The target was thioredoxin: MSVINVDDKSFNEKILNSKEPVLCDFWAEWCGPCKQIAPILKELAEEYSEKIKIAKINIDENPEIPSKYGIMSIPTLILFNKGQMVGTQIGLLEKSFLASWIDENI

The starting antibody Fv was: VH: EVQLVESGGGLVQPGGSLRLSCAASGFTLNRPIMNWVRQAPGKGLEWVSWIDLFLGDIYYADSVKGRFTISRDNAKNSLSLQMNSLRDEDTAVYYCARDGDPFGFWGMGVWGQGTTVTVSS VL: DIQMTQSPSSVSASVGDRVTITCRASQGIKKVLAWYQQKPGKAPKFLIYAASRLLSGVPSRFSGSGSGTDFTLTISSLQPEDFATYYCLQLLSDPLTFGGGTKVEIK

Structure prediction before any mutation:
Amino acid sequence: MSVINVDDKSFNEKILNSKEPVLCDFWAEWCGPCKQIAPILKELAEEYSEKIKIAKINIDENPEIPSKYGIMSIPTLILFNKGQMVGTQIGLLEKSFLASWIDENI
Amino acid sequence: EVQLVESGGGLVQPGGSLRLSCAASGFTLNRPIMNWVRQAPGKGLEWVSWIDLFLGDIYYADSVKGRFTISRDNAKNSLSLQMNSLRDEDTAVYYCARDGDPFGFWGMGVWGQGTTVTVSS
Amino acid sequence: DIQMTQSPSSVSASVGDRVTITCRASQGIKKVLAWYQQKPGKAPKFLIYAASRLLSGVPSRFSGSGSGTDFTLTISSLQPEDFATYYCLQLLSDPLTFGGGTKVEIK
Repeated sequence: MSVINVDDKSFNEKILNSKEPVLCDFWAEWCGPCKQIAPILKELAEEYSEKIKIAKINIDENPEIPSKYGIMSIPTLILFNKGQMVGTQIGLLEKSFLASWIDENI
Repeated sequence: EVQLVESGGGLVQPGGSLRLSCAASGFTLNRPIMNWVRQAPGKGLEWVSWIDLFLGDIYYADSVKGRFTISRDNAKNSLSLQMNSLRDEDTAVYYCARDGDPFGFWGMGVWGQGTTVTVSS
Repeated sequence: DIQMTQSPSSVSASVGDRVTITCRASQGIKKVLAWYQQKPGKAPKFLIYAASRLLSGVPSRFSGSGSGTDFTLTISSLQPEDFATYYCLQLLSDPLTFGGGTKVEIK
């Protein structure tokens, strides 16, 4: 399974209307910790392929959704379930922490 | 206060070796990307190597690959650059630099004052 | 590898002058460009990240612009402390590469 790219136009359809929970990564190319967490998210997308989807949205190319959710720093990970925001994590995080946090909230 | 202090520079003959050290204070060497950058006398800046202390990845410039080794000493909260098979063109001031903070941007935000390496017969 | 071509290599200017420095990438680097200031005998000082975002404490007379391949650092009214060499750095792709530098000198 791979991390899904979304944009301002596809966010509702791919994230909010998803039948599975979705972990959404808010990122930008100039963000060092965003690059550091990306391989972890790829591993989690494979390991959790039957439990959640993982998506990413570039905040420079897509200003509307980040503004709506008040994104003040990156990386920010928001977990959505049945269209509802169920948790938020900010910054560079260990894989084991993210896995436990996902398990607790799905 | 975040600081980086380089040491270990000196005069060495071509073919020789030196080990540079970069002592970190005010933060722990466990997450950031750390860089070595050098500057030959009268010349511009040249990137040498980085180490991703979170993922463990390492990258070297082609000019030093196979001769230089970047590593971390967790007990001393320091970064090292082992330089072997030194050449005249390795003569430079060597800086260590931490990737940017506080907003997670990519860029070398904290620099040491440098240590001078002179490779000369 | 991405080459960064910086121009001019030097500029002579007076206090109060507007100074413009350009940096051109051999391939698109989006906005993944930093600017540094270096005074003789000192380590570089980080001025601008993401092409246009000023670091805390950097005077507002400094500004950056550009995306893709063409980037500009501007000093709107040069001050005595701004006489230095300026470098751009691309961080999109390994190896990381600096521009050749622009020396800003007293006229």

Every structure and binding effect described here was predicted by computer rather than measured.

The first design combined H:I33N, H:L55Q, L:A50W and L:L91Q (H: and L: mark the heavy and light chains, each numbered sequentially; target residues have no prefix). This variant was predicted to bind far less tightly than the starting Fv, which remained the parent sequence. Originally, H:Ile33 lay against Gln36, H:Leu55 against Gln36 and Pro39, and L:Ala50 against Trp30, while the L:Leu91 backbone hydrogen-bonded to Lys35. The variant could not be placed reliably on the target, so no new contacts explained the loss.

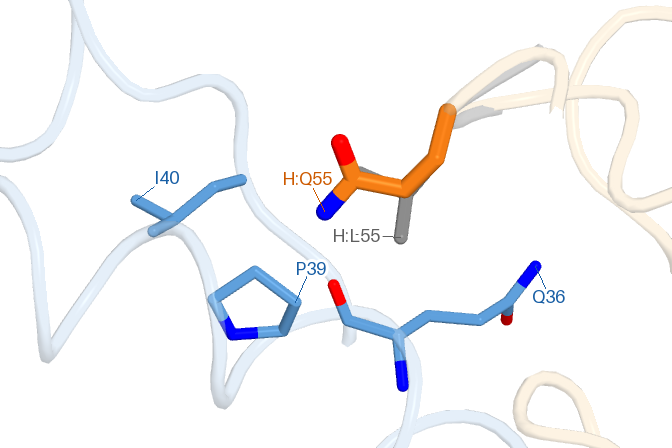
H:L55Q is overlaid on the parent pose near Gln36, Pro39 and Ile40, with the old side chain gray, the new one orange and target residues blue. Here and below, any dashes link polar atoms that lie close in one sampled model; the text goes by what most predictions agree on, which may be fewer bonds.

With H:R31G, H:I33L, H:D99F and L:Y49R present, the binder's hold was expected to loosen greatly. In the parent, H:Arg31 of CDR-H1 rested on Leu92 and hydrogen-bonded to its backbone, and framework residue L:Tyr49 lay against Trp30. Glycine has no side chain to replace the arginine's, but without a dependable model of the complex, that remained only one possible cause.

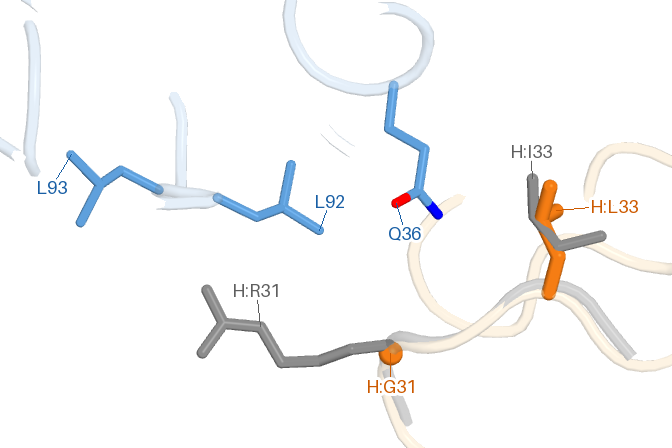
H:R31G and H:I33L are overlaid on the parent pose beside Gln36, Leu92 and Leu93.

For this binder, H:D52K, H:L55T, H:G104R and L:Y49N together were predicted to hinder binding severely. H:Asp52 in CDR-H2 had hydrogen-bonded to Gln36, and lysine reversed its charge and could not accept such a bond. The ring of L:Tyr49 was also gone. Either might have mattered, although the new binding arrangement was uncertain.

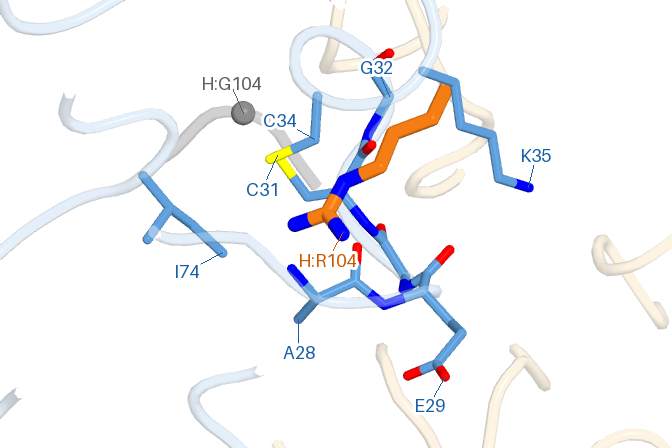
H:G104R is overlaid on the parent pose near Trp30, Cys31, Gly32 and Ile74.

The H:P32S, H:L55T and L:A50I variant was computed to bind much more weakly than the parent sequence. H:Pro32 had only grazed Gln36, but proline can stiffen a loop, and isoleucine may have been too bulky where L:Ala50 met Trp30. No trustworthy structure emerged to test these ideas.

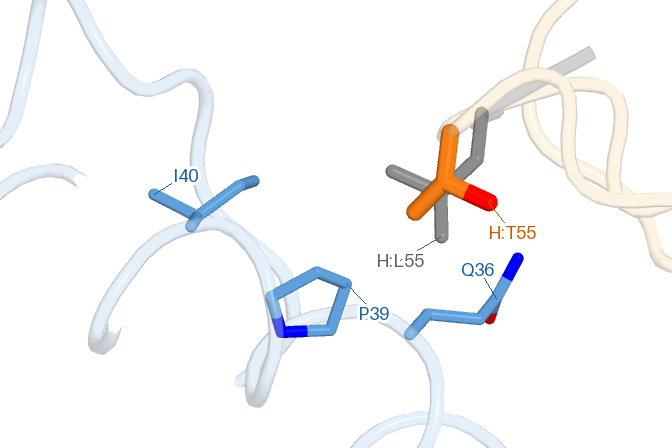
H:L55T is shown with Gln36, Pro39 and Ile40.

Provided H:L55N, H:G104F, H:F105V and H:W106L were present, the binder's hold was predicted to tighten, and this design became the parent sequence. H:Asn55 exchanged leucine's packing for a hydrogen bond to the Gln36 backbone. In CDR-H3, where glycine had hardly reached the target, H:Phe104 settled against Trp30 and Pro33 and formed a main-chain hydrogen bond with Gly32. H:Val105 still met Trp30. H:Leu106 kept the contact with Gly32 and added both packing and a main-chain hydrogen bond with Trp30.

Elsewhere, L:Lys30 gained a salt bridge to Glu61, while L:Val32 lost Trp30 and L:Leu91 lost its bond to Lys35. A closer fit of CDR-H3 plausibly outweighed these losses, though no single mutation could be credited.

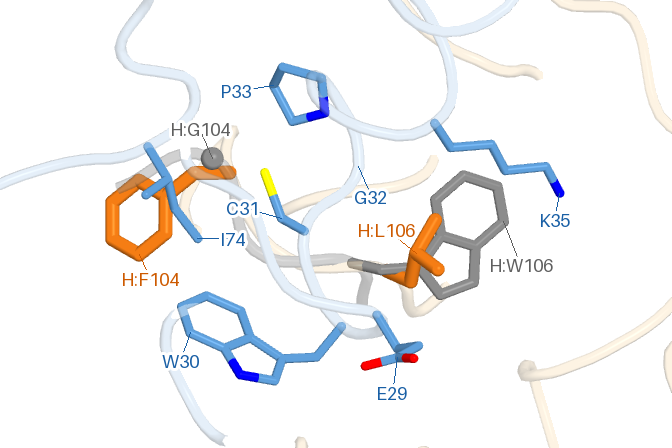
H:W106L and H:G104F are shown with Trp30, Gly32, Pro33 and Lys35.

Together, H:F104N, L:K30R, L:A50V and L:L92G were expected to impair binding sharply. They removed the H:Phe104 ring from Trp30 and Pro33 and the L:Leu92 side chain from Glu29, and altered the lysine that paired with Glu29 and Glu61. Lost nonpolar packing was a reasonable suspect, but the variant's placement was too uncertain to tell.

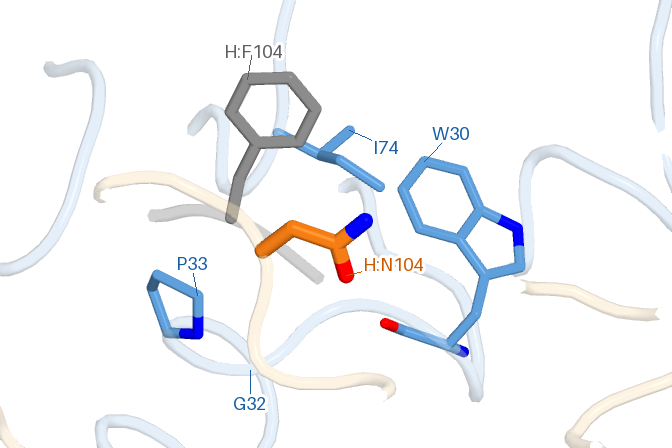
H:F104N is overlaid on the parent pose beside Trp30, Gly32, Pro33 and Ile74.

The H:F104R variant was predicted to bind about as tightly as the parent sequence, which was retained. Arginine gave up the packing on Trp30 and Pro33 and the bond with Gly32, but hydrogen-bonded to the Ile74 backbone. The trade seemed roughly even, suggesting that this position did not require an aromatic ring.

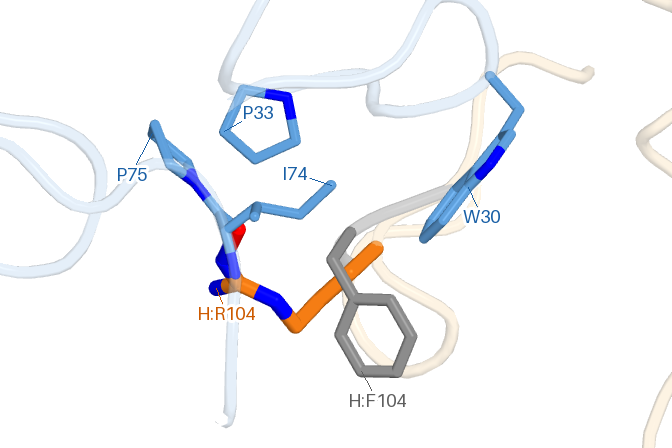
H:F104R is shown with Trp30, Pro33, Ile74 and Pro75.

With H:W50Y, H:F103T and H:V105F in place, the modelled hold tightened greatly, and all three entered the parent sequence. H:Trp50 had simply leaned on Lys35, whereas H:Tyr50, with its hydroxyl, hydrogen-bonded to it. H:Thr103 brushed Pro33 as its predecessor had, and the restored H:Phe105 touched Trp30 more lightly than valine. Meanwhile, H:Asp101 gained a backbone hydrogen bond to Gln36 and contact with Leu92, L:Val32 regained Trp30, and H:Phe104 lost Pro33. The benefit may have come from both the Lys35 bond and a resettling of the loops.

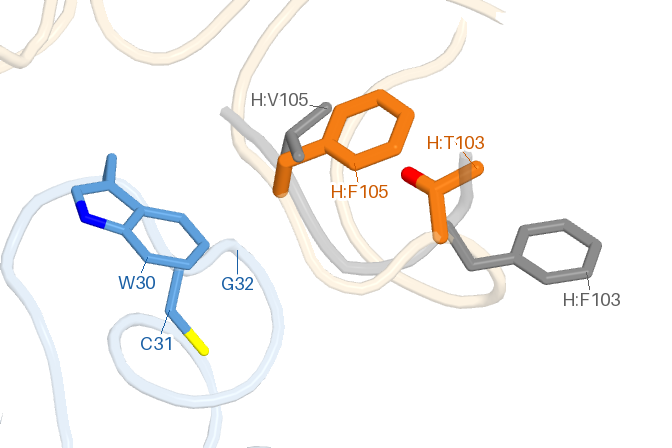
H:V105F and H:F103T are shown with Trp30, Cys31 and Gly32.

For this binder, H:R31Y alone was predicted to hinder binding strongly. Tyrosine kept the backbone bond to Gln36 and the packing against Leu92, and even added a hydrogen bond to Glu94. However, arginine's bond to the Leu92 backbone disappeared, as did the contact between L:Tyr49 and Trp30. Arginine's long, positively charged side chain suits a backbone carbonyl, and a bond elsewhere was apparently no substitute.

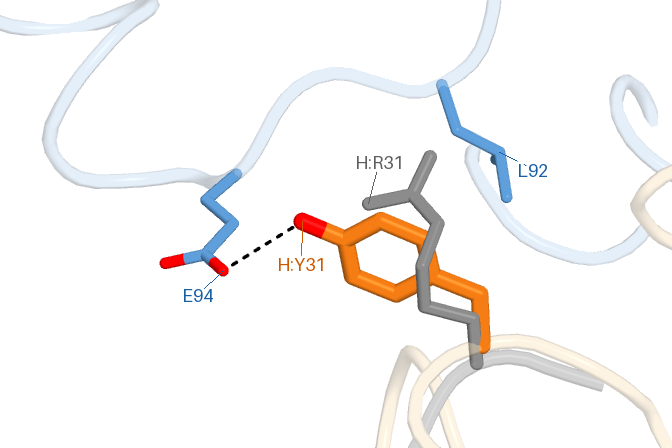
H:R31Y is shown with Leu92 and Glu94.

The variant carrying H:R31Y, H:P32D, H:F104S and H:L106Y was computed to bind far less tightly than the parent sequence. H:Tyr31 again missed the Leu92 backbone. The small H:Ser104 only skimmed Trp30 and lost the Gly32 bond, while H:Tyr106 lost the main-chain bond with Trp30 and the contact with Lys35. The hydrogen bonds from H:Tyr50 and H:Asn55 also vanished, suggesting disruption across all three heavy-chain loops.

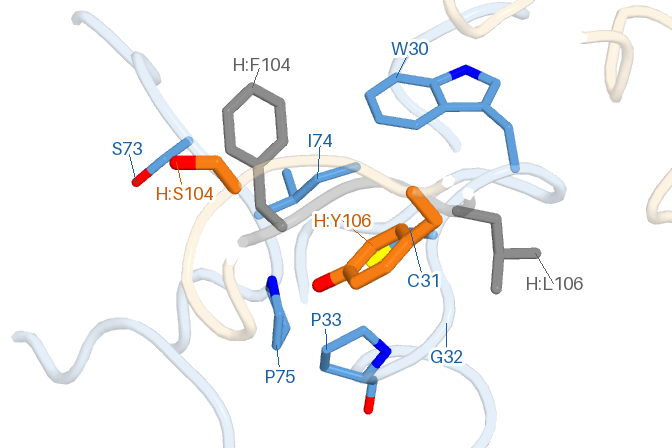
H:L106Y and H:F104S are shown near Trp30, Gly32 and Ile74, with the parent overlaid on the new pose.

Given H:F104M, the binder's hold was expected to tighten, and the mutation joined the parent sequence. Methionine preserved phenylalanine's contact with Trp30 and main-chain bond with Gly32, and also reached Ser73 and Ile74. L:Lys31 gained a salt bridge to Asp60 as well. A flexible, nonpolar chain probably fitted between these two target loops better than a rigid ring.

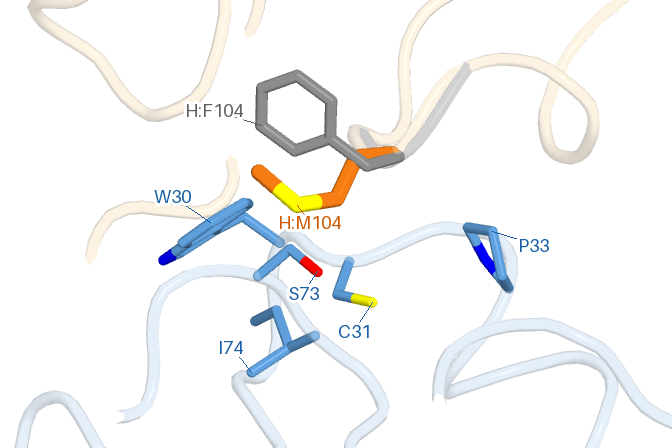
H:F104M is shown with Trp30, Ser73 and Ile74.

In combination, H:R31K, H:Y50N, H:G100Q and H:D101T were predicted to harm binding greatly. In the parent, H:Arg31 and H:Asp101 both engaged Gln36 and Leu92, H:Tyr50 bonded to Lys35, and H:Gly100 sat close to Gly32 and Gln36. Shorter side chains at H:31 and H:50 might have missed their partners, and glutamine might have crowded the loop, but there was no reliable model to confirm this.

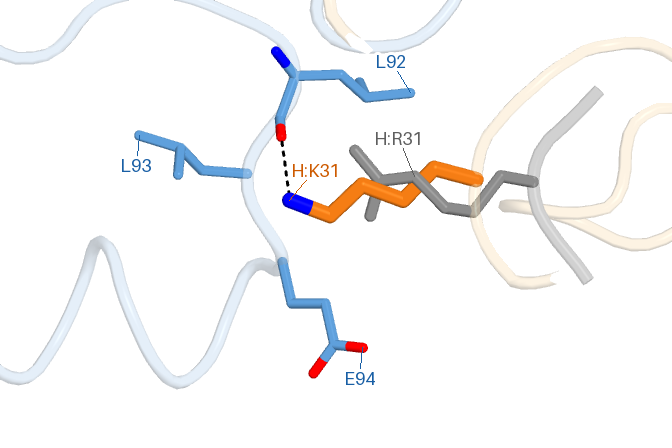
H:R31K is shown with Leu92, Leu93 and Glu94.

The H:R31N, H:F105Y and H:L106Y variant had a much weaker predicted affinity than the parent sequence. H:Asn31 still touched Leu92 but made no bond to its backbone. Neither new tyrosine packed firmly against Trp30, and H:Tyr106 also lost Lys35, although its main-chain bond survived. H:Asp101 let go of Gln36 and Leu92, and L:Lys31 of Asp60, so the damage was probably shared among several sites.

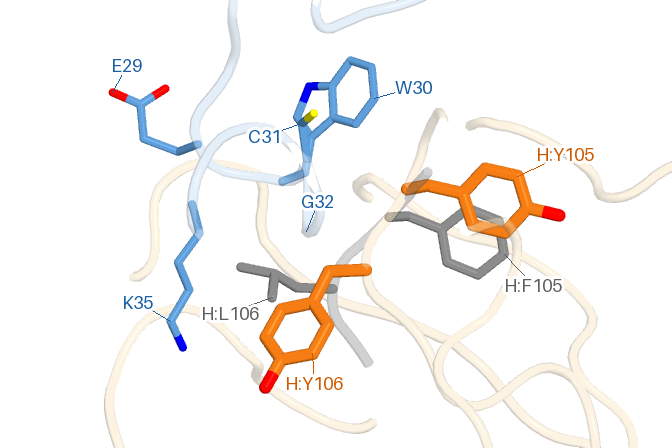
H:L106Y and H:F105Y are shown with Trp30, Gly32 and Lys35.

With H:T103I, H:M104S and H:L106Y present, the computed hold loosened greatly. H:Ile103 stayed at the fringe of Pro33, like threonine. Serine surrendered methionine's packing and the Gly32 bond, while H:Tyr106 kept Trp30 and Gly32 but lost Lys35. The H:Tyr50 hydrogen bond and the light-chain salt bridges to Asp60 and Glu61 went too. Keeping H:Arg31 was evidently not enough to offset these CDR-H3 changes.

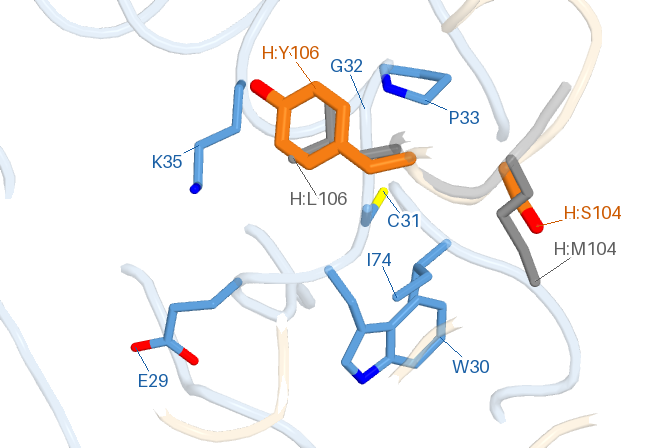
H:L106Y and H:M104S are shown with Trp30, Gly32, Lys35 and Ile74.

For this binder, H:P32D, H:D52N, H:M104S and H:F105Y were predicted to hinder binding severely. They changed two residues that had rested on Trp30, H:Met104 and H:Phe105, along with the aspartate bonded to Gln36 and the proline near it. The complex could not be modelled with confidence, leaving the cause unresolved.

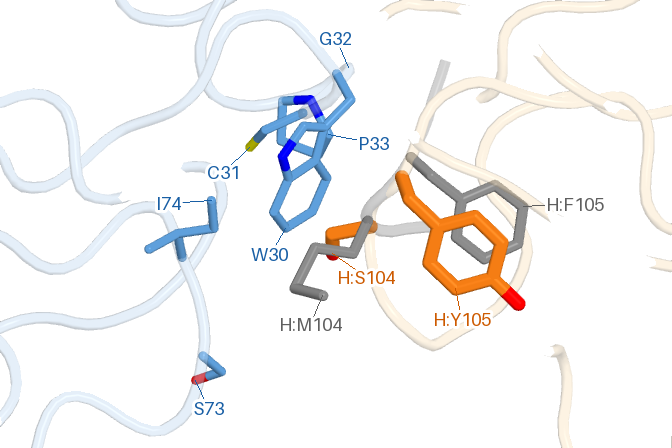
H:M104S and H:F105Y are shown with Trp30, Gly32, Ser73 and Ile74.

The best design overall was the parent sequence established by H:F104M: VH: EVQLVESGGGLVQPGGSLRLSCAASGFTLNRPIMNWVRQAPGKGLEWVSYIDLFNGDIYYADSVKGRFTISRDNAKNSLSLQMNSLRDEDTAVYYCARDGDPTMFLGMGVWGQGTTVTVSS VL: DIQMTQSPSSVSASVGDRVTITCRASQGIKKVLAWYQQKPGKAPKFLIYAASRLLSGVPSRFSGSGSGTDFTLTISSLQPEDFATYYCLQLLSDPLTFGGGTKVEIK

It differed from the start by H:W50Y, H:L55N, H:F103T, H:G104M and H:W106L, and was predicted to bind far more tightly, with a confidently modelled interface.

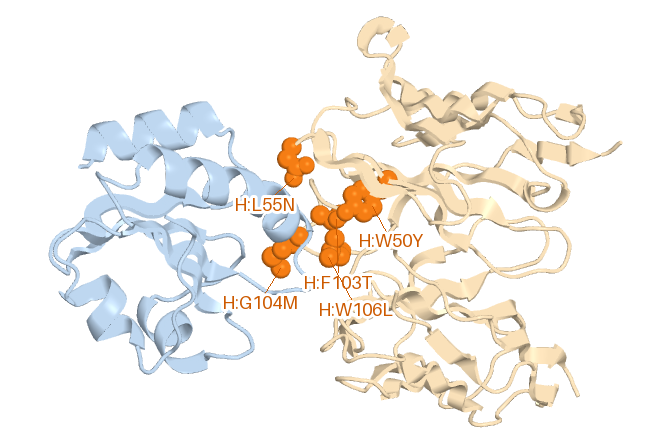
The whole final complex is shown with thioredoxin pale blue, the binder pale orange and the side chains that differ from the start as orange spheres.

The predictions favored a binder that surrounded thioredoxin's Trp30 with nonpolar groups and paired CDR-H3 with the backbone of Trp30 and Gly32. At H:104, a long side chain served well, with methionine ahead of phenylalanine and arginine. Phenylalanine at H:105 and leucine at H:106 completed the patch, alongside L:Val32, L:Tyr49 and L:Ala50.

Around it, the predictions favored hydrogen-bonding side chains: arginine at H:31 for the Leu92 backbone, tyrosine at H:50 for Lys35, and aspartate at H:52 and asparagine at H:55 for Gln36. H:Phe54 covered Ile40, Leu92 and Leu93, while L:Lys30 and L:Lys31 met the acidic Glu29, Asp60 and Glu61, and L:Asp94 paired with Lys35. The clearest thing to avoid was replacing H:Arg31, where tyrosine alone was very costly. Small polar residues at H:104 and tyrosine at H:105 or H:106 also looked unfavorable, though they appeared only alongside other mutations.